Target, a thioesterase domain-containing protein from Dothideomycetes: MSFPHSLTPPSHFTHLPWCASLLSDASWTIVPTSSRTPKPSTEDSFFAETLQSPRTIRGCLPQHTAPDPTSDPPIREVRILLDLGDGLNGYPHTAHGGLVATLLDEAVGLLLAINMRFRPKEARSKETETGINFFTAYLNISYKAPLMTPGVVLARAGVEKVEGRKRWFWARLEDGRGLVFASAEALFVEARPKL

Starting minibinder: SEDDMLEVLIETEDGSLITVWVDSKGNVYIGAEAKDLPMPVFIFKKQKKIRRRIKKLLKERPDLSPEELAEEIRKIVYEVLKEKD

Computed backbone of the complex, before any changes:
Amino acid sequence: MSFPHSLTPPSHFTHLPWCASLLSDASWTIVPTSSRTPKPSTEDSFFAETLQSPRTIRGCLPQHTAPDPTSDPPIREVRILLDLGDGLNGYPHTAHGGLVATLLDEAVGLLLAINMRFRPKEARSKETETGINFFTAYLNISYKAPLMTPGVVLARAGVEKVEGRKRWFWARLEDGRGLVFASAEALFVEARPKL
Amino acid sequence: SEDDMLEVLIETEDGSLITVWVDSKGNVYIGAEAKDLPMPVFIFKKQKKIRRRIKKLLKERPDLSPEELAEEIRKIVYEVLKEKD
Repeated sequence: MSFPHSLTPPSHFTHLPWCASLLSDASWTIVPTSSRTPKPSTEDSFFAETLQSPRTIRGCLPQHTAPDPTSDPPIREVRILLDLGDGLNGYPHTAHGGLVATLLDEAVGLLLAINMRFRPKEARSKETETGINFFTAYLNISYKAPLMTPGVVLARAGVEKVEGRKRWFWARLEDGRGLVFASAEALFVEARPKL
Repeated sequence: SEDDMLEVLIETEDGSLITVWVDSKGNVYIGAEAKDLPMPVFIFKKQKKIRRRIKKLLKERPDLSPEELAEEIRKIVYEVLKEKD
């Protein structure tokens, strides 16, 4: 077996009709993320260990849109269903603003990671000195409404613009039914490949 | 959250992993971790057909054990991914 599987199953969310609708939509494909798999190197320990517990993030189920091979990047949008516990709060019953920022950053990071698989082999970064493929240049966040916990939320991210090694993204954290908790604009810069 | 859900893992010839979930009501959910671009394009184009064939299987063969159902689902996925459009 080449790939261990550790996704939150759809049943974690499908008791909520709006989640069931998202997960059954054939215009989207469920995609695992390795960031939720603990690793001996401590890579991903933030999401795979610290933020993966009954009181923190209790479920995580990402999707992406259909790839377009003629587009750069081929996958232009992701969304993540997230079950948030009450161990994530700043104000009472309210998710900490830093966690909100973390979830927005995670959504953009997932979109980047998925698309890295589909770049030409000669363009893929195999090793940088640090192992980093992209840097966050900035993440500009507008907070619009408090995110109450516990609860299920939707993180979304999409491509705004691509210029060379620069990638601009939008992101949103939503209740999945029209309320936006926060939005972000992000710029990520691709690390130079080793020669 | 309390529904039993059949989970079927399919490794494709190129090393991609496809996951099919089926709940007790017959709803089908599909996920994929592709090794390279052709596989997610194929899965997207074929998703509706895969779901339709699995739903037909569930209607026609309610007698199958979970292990038998998983094997039939694997066959469906492999067959559909090899078909020409």

All structures and binding changes described here were predicted by computation, and none was observed experimentally.

## Variant 1: I30M+A34P

Taking on I30M+A34P left the binder's predicted binding about the same. M30 kept the third strand's backbone hydrogen bond with target I30. Proline, which has no amide hydrogen, replaced a loop alanine that had hydrogen-bonded through its backbone to target R117 and rested against target F118. Both contacts went and the pose shifted, though binder L37 and M39 picked up those residues. The starting design remained the parent.

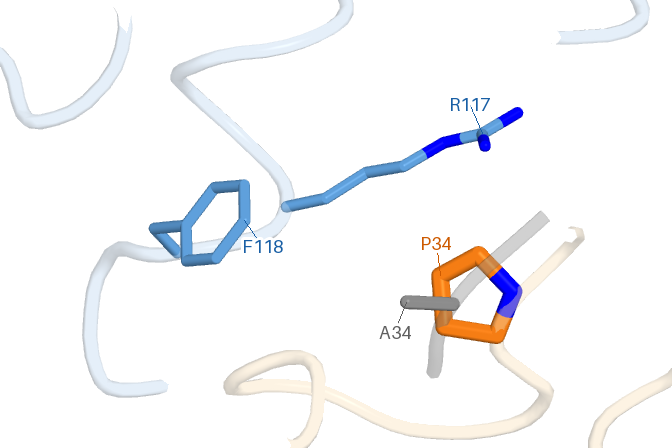
A34P near target R117 and F118, with the old side chain gray, the new one orange and target residues blue. These views use one predicted model apiece and draw its polar contacts as dashes; the description keeps to bonds found in a majority of the models.

## Variant 2: E33L

The predicted consequence of E33L was preserved binding. Leucine in the third strand kept the glutamate's contact with target P32 and also reached target F3. The added nonpolar contact brought no clear benefit, and the mutation was not kept.

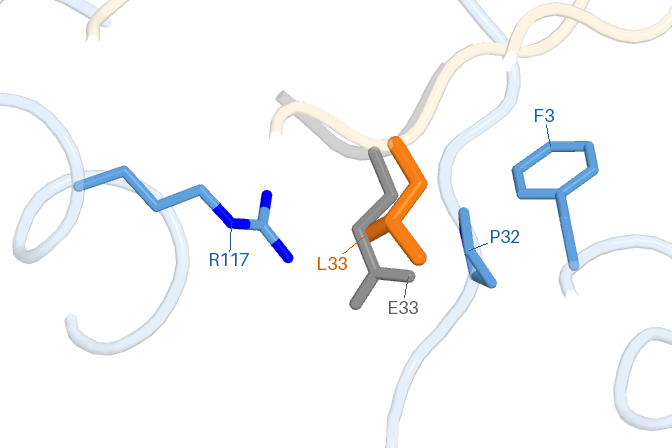
E33L with target F3, P32 and R117.

## Variant 3: A34L

As far as predicted binding went, A34L was neutral. The larger side chain only grazed target R117, and the alanine's hydrogen bond and contact with target F118 disappeared. This loop position seemed to contribute little, and the parent stayed.

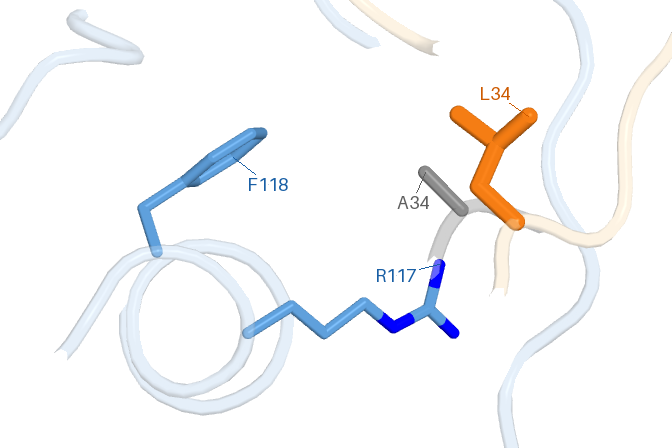
A34L beside target R117 and F118.

## Variant 4: I30F

With I30F, the modelled association improved. Phenylalanine preserved the backbone pairing with target I30 and added contact with target T29, which neither isoleucine nor methionine had made. The broad ring may have fitted better beside the paired strands, although contacts also rearranged around target R117 and F118. This became the parent.

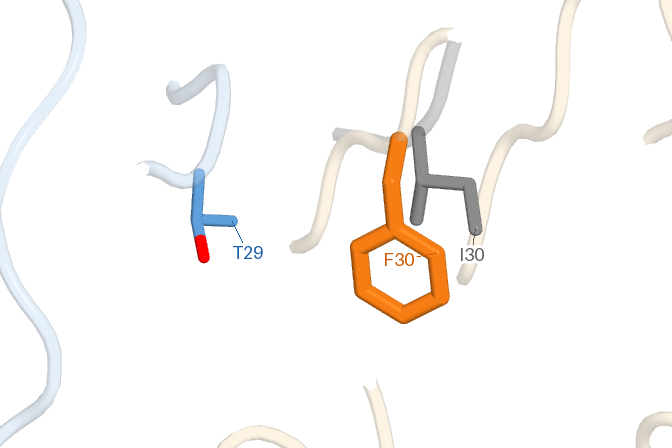
I30F next to target T29.

## Variant 5: L9T+P40L

The L9T+P40L variant gained predicted strength over the parent. In the first strand, leucine had only brushed target H5, whereas threonine lay against target M1 and hydrogen-bonded to its backbone. In the helix, proline had made no lasting contact, whereas leucine settled against target H64, P67 and F118, rings well suited to a nonpolar partner.

Either mutation could have supplied the gain, and both were carried forward. Binder F30 lost its contact with target T29, so that contact was apparently dispensable.

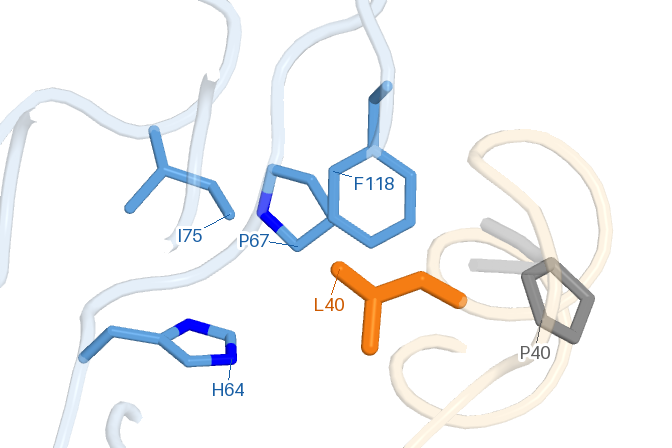
P40L among target H64, P67, I75 and F118.

## Variant 6: E33D

Shortening the binder's glutamate through E33D made no real difference to predicted binding. Aspartate kept target P32, gave up target F3 and formed a salt bridge with target R117. The charge pairing may have merely offset the lost packing, and the parent was unchanged.

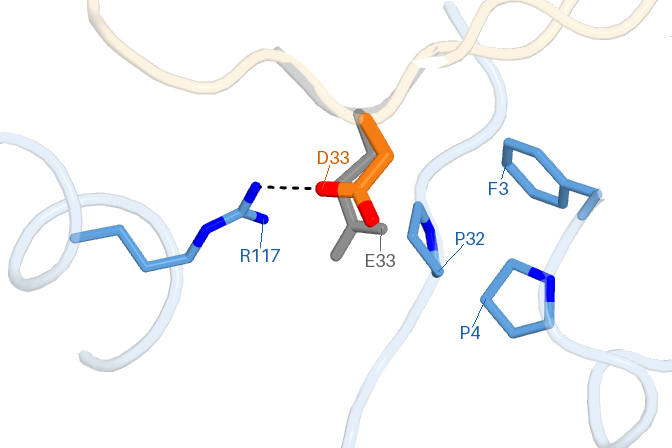
E33D with target F3, P4, P32 and R117.

## Variant 7: E33F+A34K

The computed consequence of E33F+A34K was weakened binding. F33 touched target P32 but no longer target F3, and K34 lost the backbone hydrogen bond to target R117. Binder L17 also left target F3. Lysine near an arginine could have been unfavorable, but the mutations were not separated, and similar contact losses had been tolerated before. The pair was dropped.

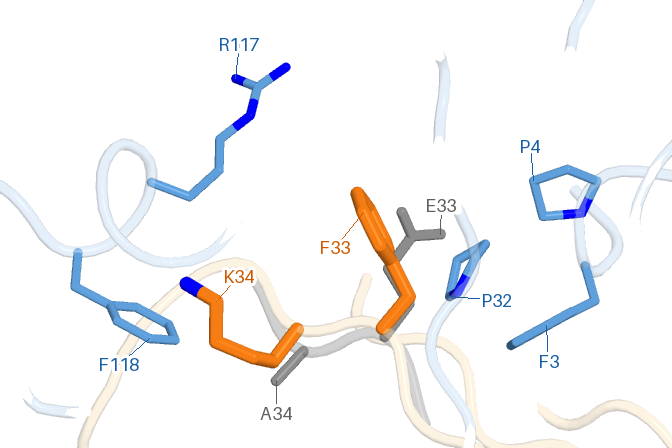
E33F+A34K near target F3, P4, P32, R117 and F118.

## Variant 8: D3S+D36E

For predicted binding, D3S+D36E was neutral. Binder loop position 3 had no stable target contact with either residue, and either acid at loop position 36 only skimmed target F118. Binder A34 lost its hydrogen bond to target R117 without evident cost. Neither mutation was retained.

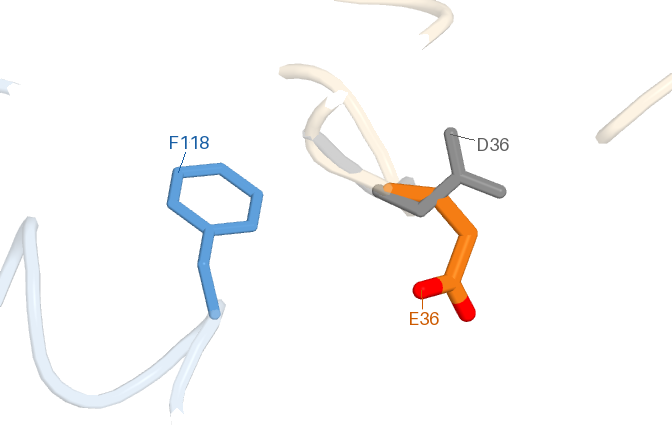
D36E beside target F118.

## Variant 9: Y29W+F44Y

With Y29W+F44Y, the modelled association deteriorated. Tryptophan in the third strand kept target P10, T14 and L23 but lost S24. In the helix, tyrosine kept target S27, A66 and P67 but lost W28, T29, H64 and T65. Binder L17 and T19 also came off target F3. The larger aromatics may have disturbed the fit, though neither could be blamed alone. The parent stayed.

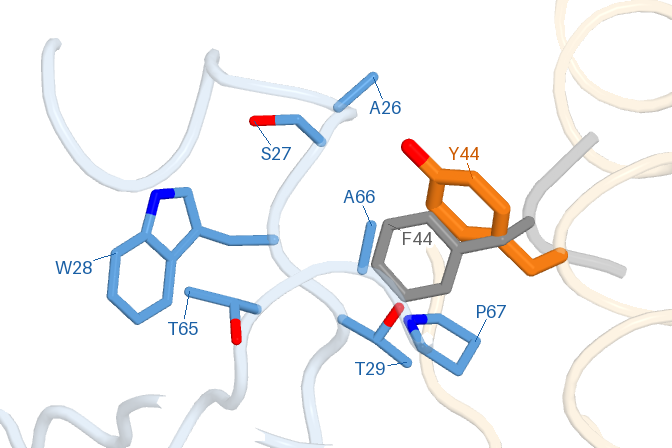
F44Y with target A26, S27, W28, T29, T65, A66 and P67.

## Variant 10: T19S

The T19S variant kept the parent's predicted strength. Serine in the second strand still lay against target F3, suggesting that threonine's methyl group was not needed. The mutation was not carried forward.

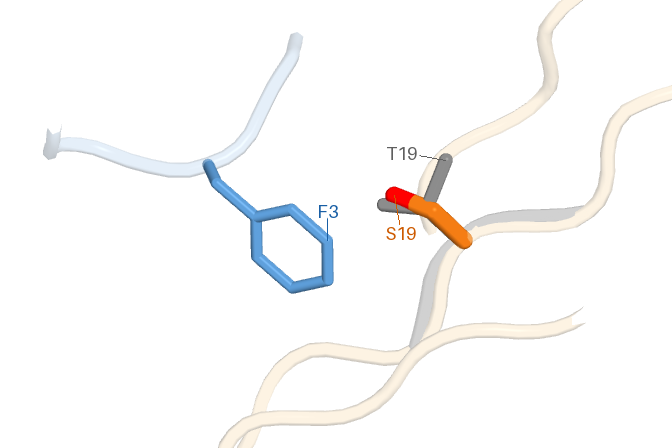
T19S beside target F3.

## Variant 11: F44A+R51M

Adopting F44A+R51M improved the binder's predicted binding. Alanine retained only target A66 and P67 from the phenylalanine's broad footprint. Further along the helix, methionine gave up arginine's hydrogen bond to the backbone of target S24 and instead packed against S24 and A26. Binder Q47 gained a hydrogen bond to the backbone of target W28.

Less bulk at 44 may have let the helix sit better, or an uncharged chain may have suited the small target residues facing 51. The two effects were not isolated, and the pair became the parent.

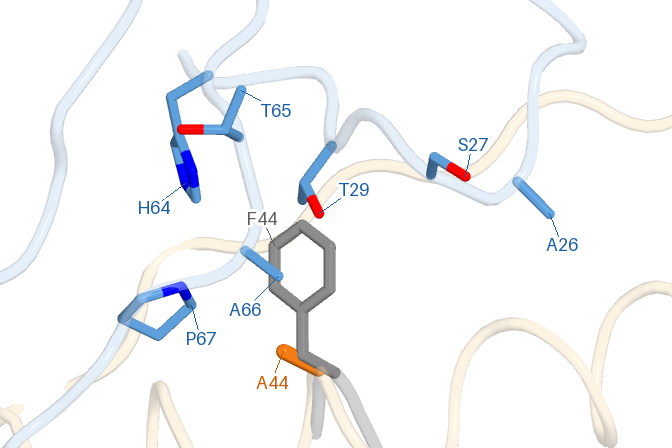
F44A with target A26, S27, T29, H64, T65, A66 and P67.

## Variant 12: A32V+E33K

The expected consequence of A32V+E33K was preserved binding. Valine kept the strand's backbone bond to target I30 and added contact with target T29. Lysine retained only target P32, losing the glutamate's packing on target F3, P4 and R117 and its salt bridge to R117. Either those contacts mattered little or valine compensated. The parent stayed.

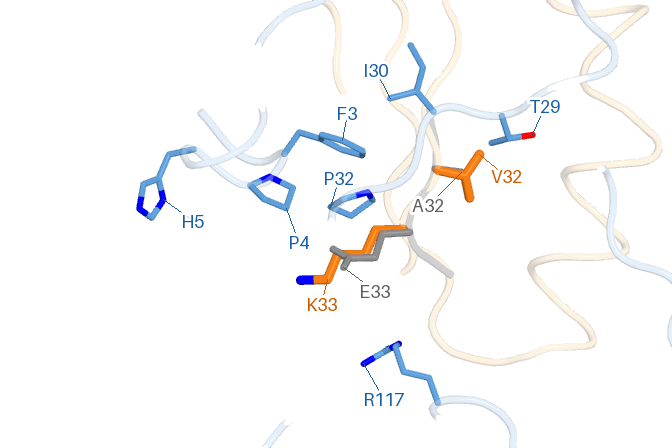
A32V+E33K with target F3, P4, H5, T29, I30, P32 and R117.

## Variant 13: T19I

In terms of predicted binding, T19I was neutral. Isoleucine met target F3 as threonine and serine had, so greater hydrophobicity seemed to offer nothing here. Binder A34 regained its hydrogen bond to target R117, but the mutation was not kept.

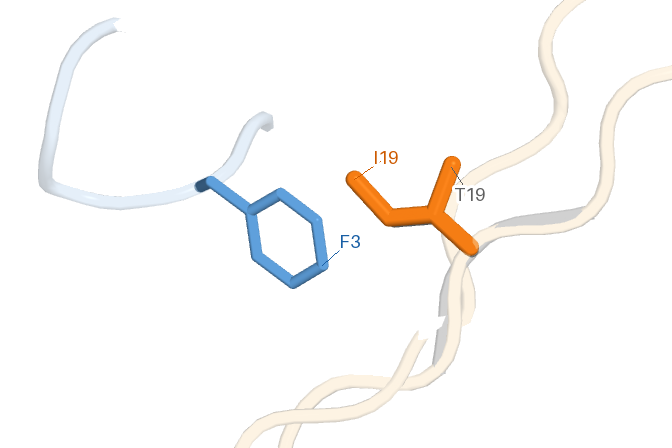
T19I next to target F3.

## Variant 14: M5P

With M5P, the modelled association held. Proline in this binder loop kept target S11 but lost the longer methionine's contact with target P10. Binder A34 again bonded to target R117, and the parent remained.

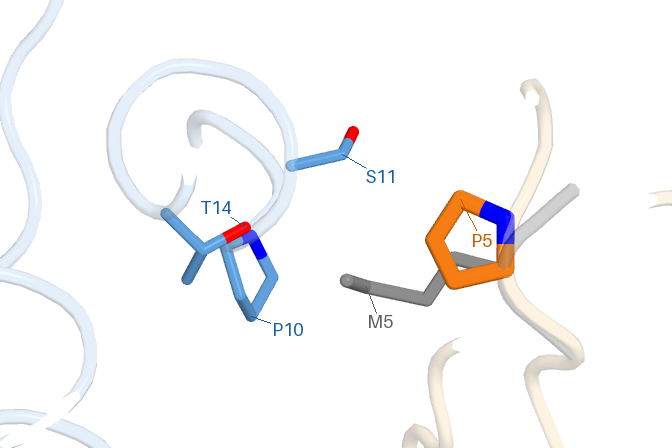
M5P near target P10, S11 and T14.

## Variant 15: E7D+L40F

The E7D+L40F variant matched the parent's predicted strength. The shorter acid in the first strand lost a marginal contact with target S2. Phenylalanine at 40 kept target P67 and F118 and exchanged H64 for I75, suggesting that this patch accepted either large hydrophobic side chain. Neither mutation was retained.

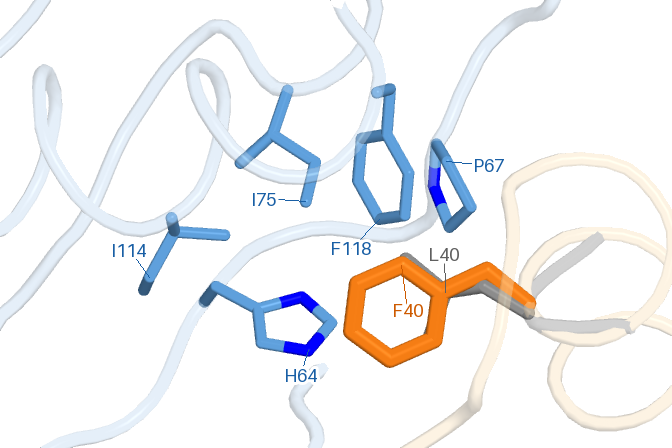
L40F among target H64, P67, I75, I114 and F118.

## Variant 16: A32I+A44N

Introducing A32I+A44N left predicted binding about level. Isoleucine, like valine, kept the backbone pairing and reached target T29. Asparagine retained target A66 and P67 and added a hydrogen bond to T29. These extra contacts brought no net gain, and the parent stayed.

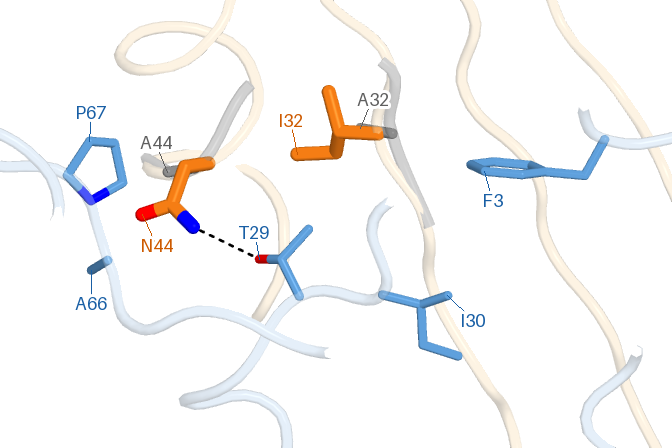
A32I+A44N with target F3, T29, I30, A66 and P67.

## Variant 17: D36N

The predicted consequence of D36N was preserved binding. Asparagine, like aspartate, only grazed target F118, so charge at this loop position seemed unimportant. The mutation was not kept.

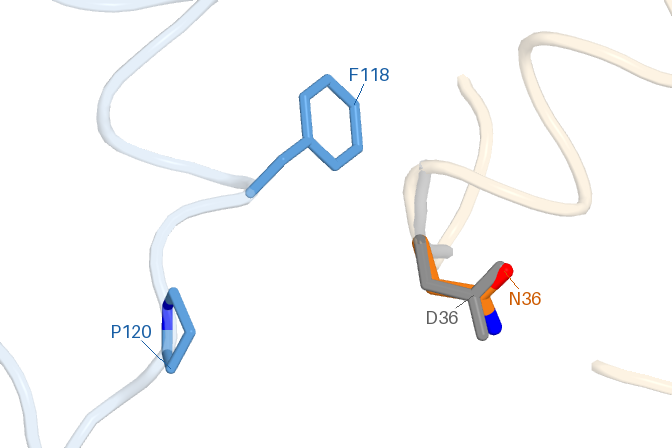
D36N near target F118 and P120.

## The final design

The best design was variant 11, which carried L9T+I30F+P40L+F44A+R51M. It had a confidently modelled interface and was predicted to bind far better than the start.

Final sequence: SEDDMLEVTIETEDGSLITVWVDSKGNVYFGAEAKDLPMLVFIAKKQKKIMRRIKKLLKERPDLSPEELAEEIRKIVYEVLKEKD

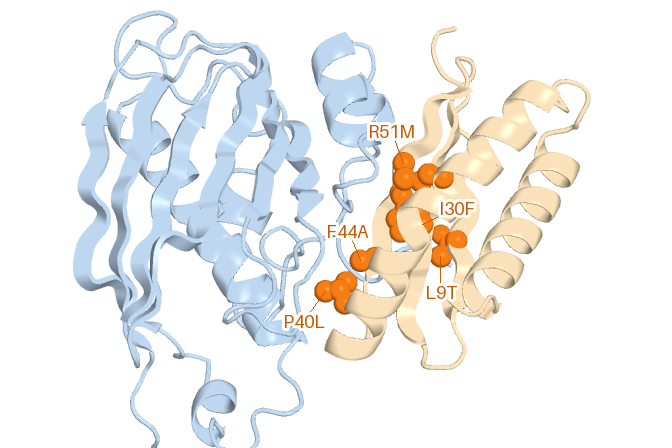
The final complex, with the target pale blue, the binder pale orange and side chains that differ from the start as orange spheres.

## What the target wants

The predictions favored a binder strand paired through its backbone, at positions 30 and 32, with target I30. Phenylalanine at 30 was the only mutation to help on its own. Binder W21 covered target F3, L7, P10 and I30, while Y29 covered target P10, T14, L23 and S24, although neither was tested alone.

Along the binder helix, the predictions favored nonpolar side chains at 37, 40 and 41 against the target patch around P67 and F118, with leucine or phenylalanine at 40. They also favored a small residue at 44 combined with methionine at 51. Polar groups found partners in the target backbone, with binder T9 bonding to M1 and the unmutated Q47 to A26 and W28.

The combinations to avoid were Y29W+F44Y and E33F+A34K, both predicted to weaken binding. The other substitutions at binder positions 3, 5, 7, 19, 32, 33, 34 and 36 changed little, and gaining a hydrogen bond or salt bridge to target R117 did not reliably improve predicted binding.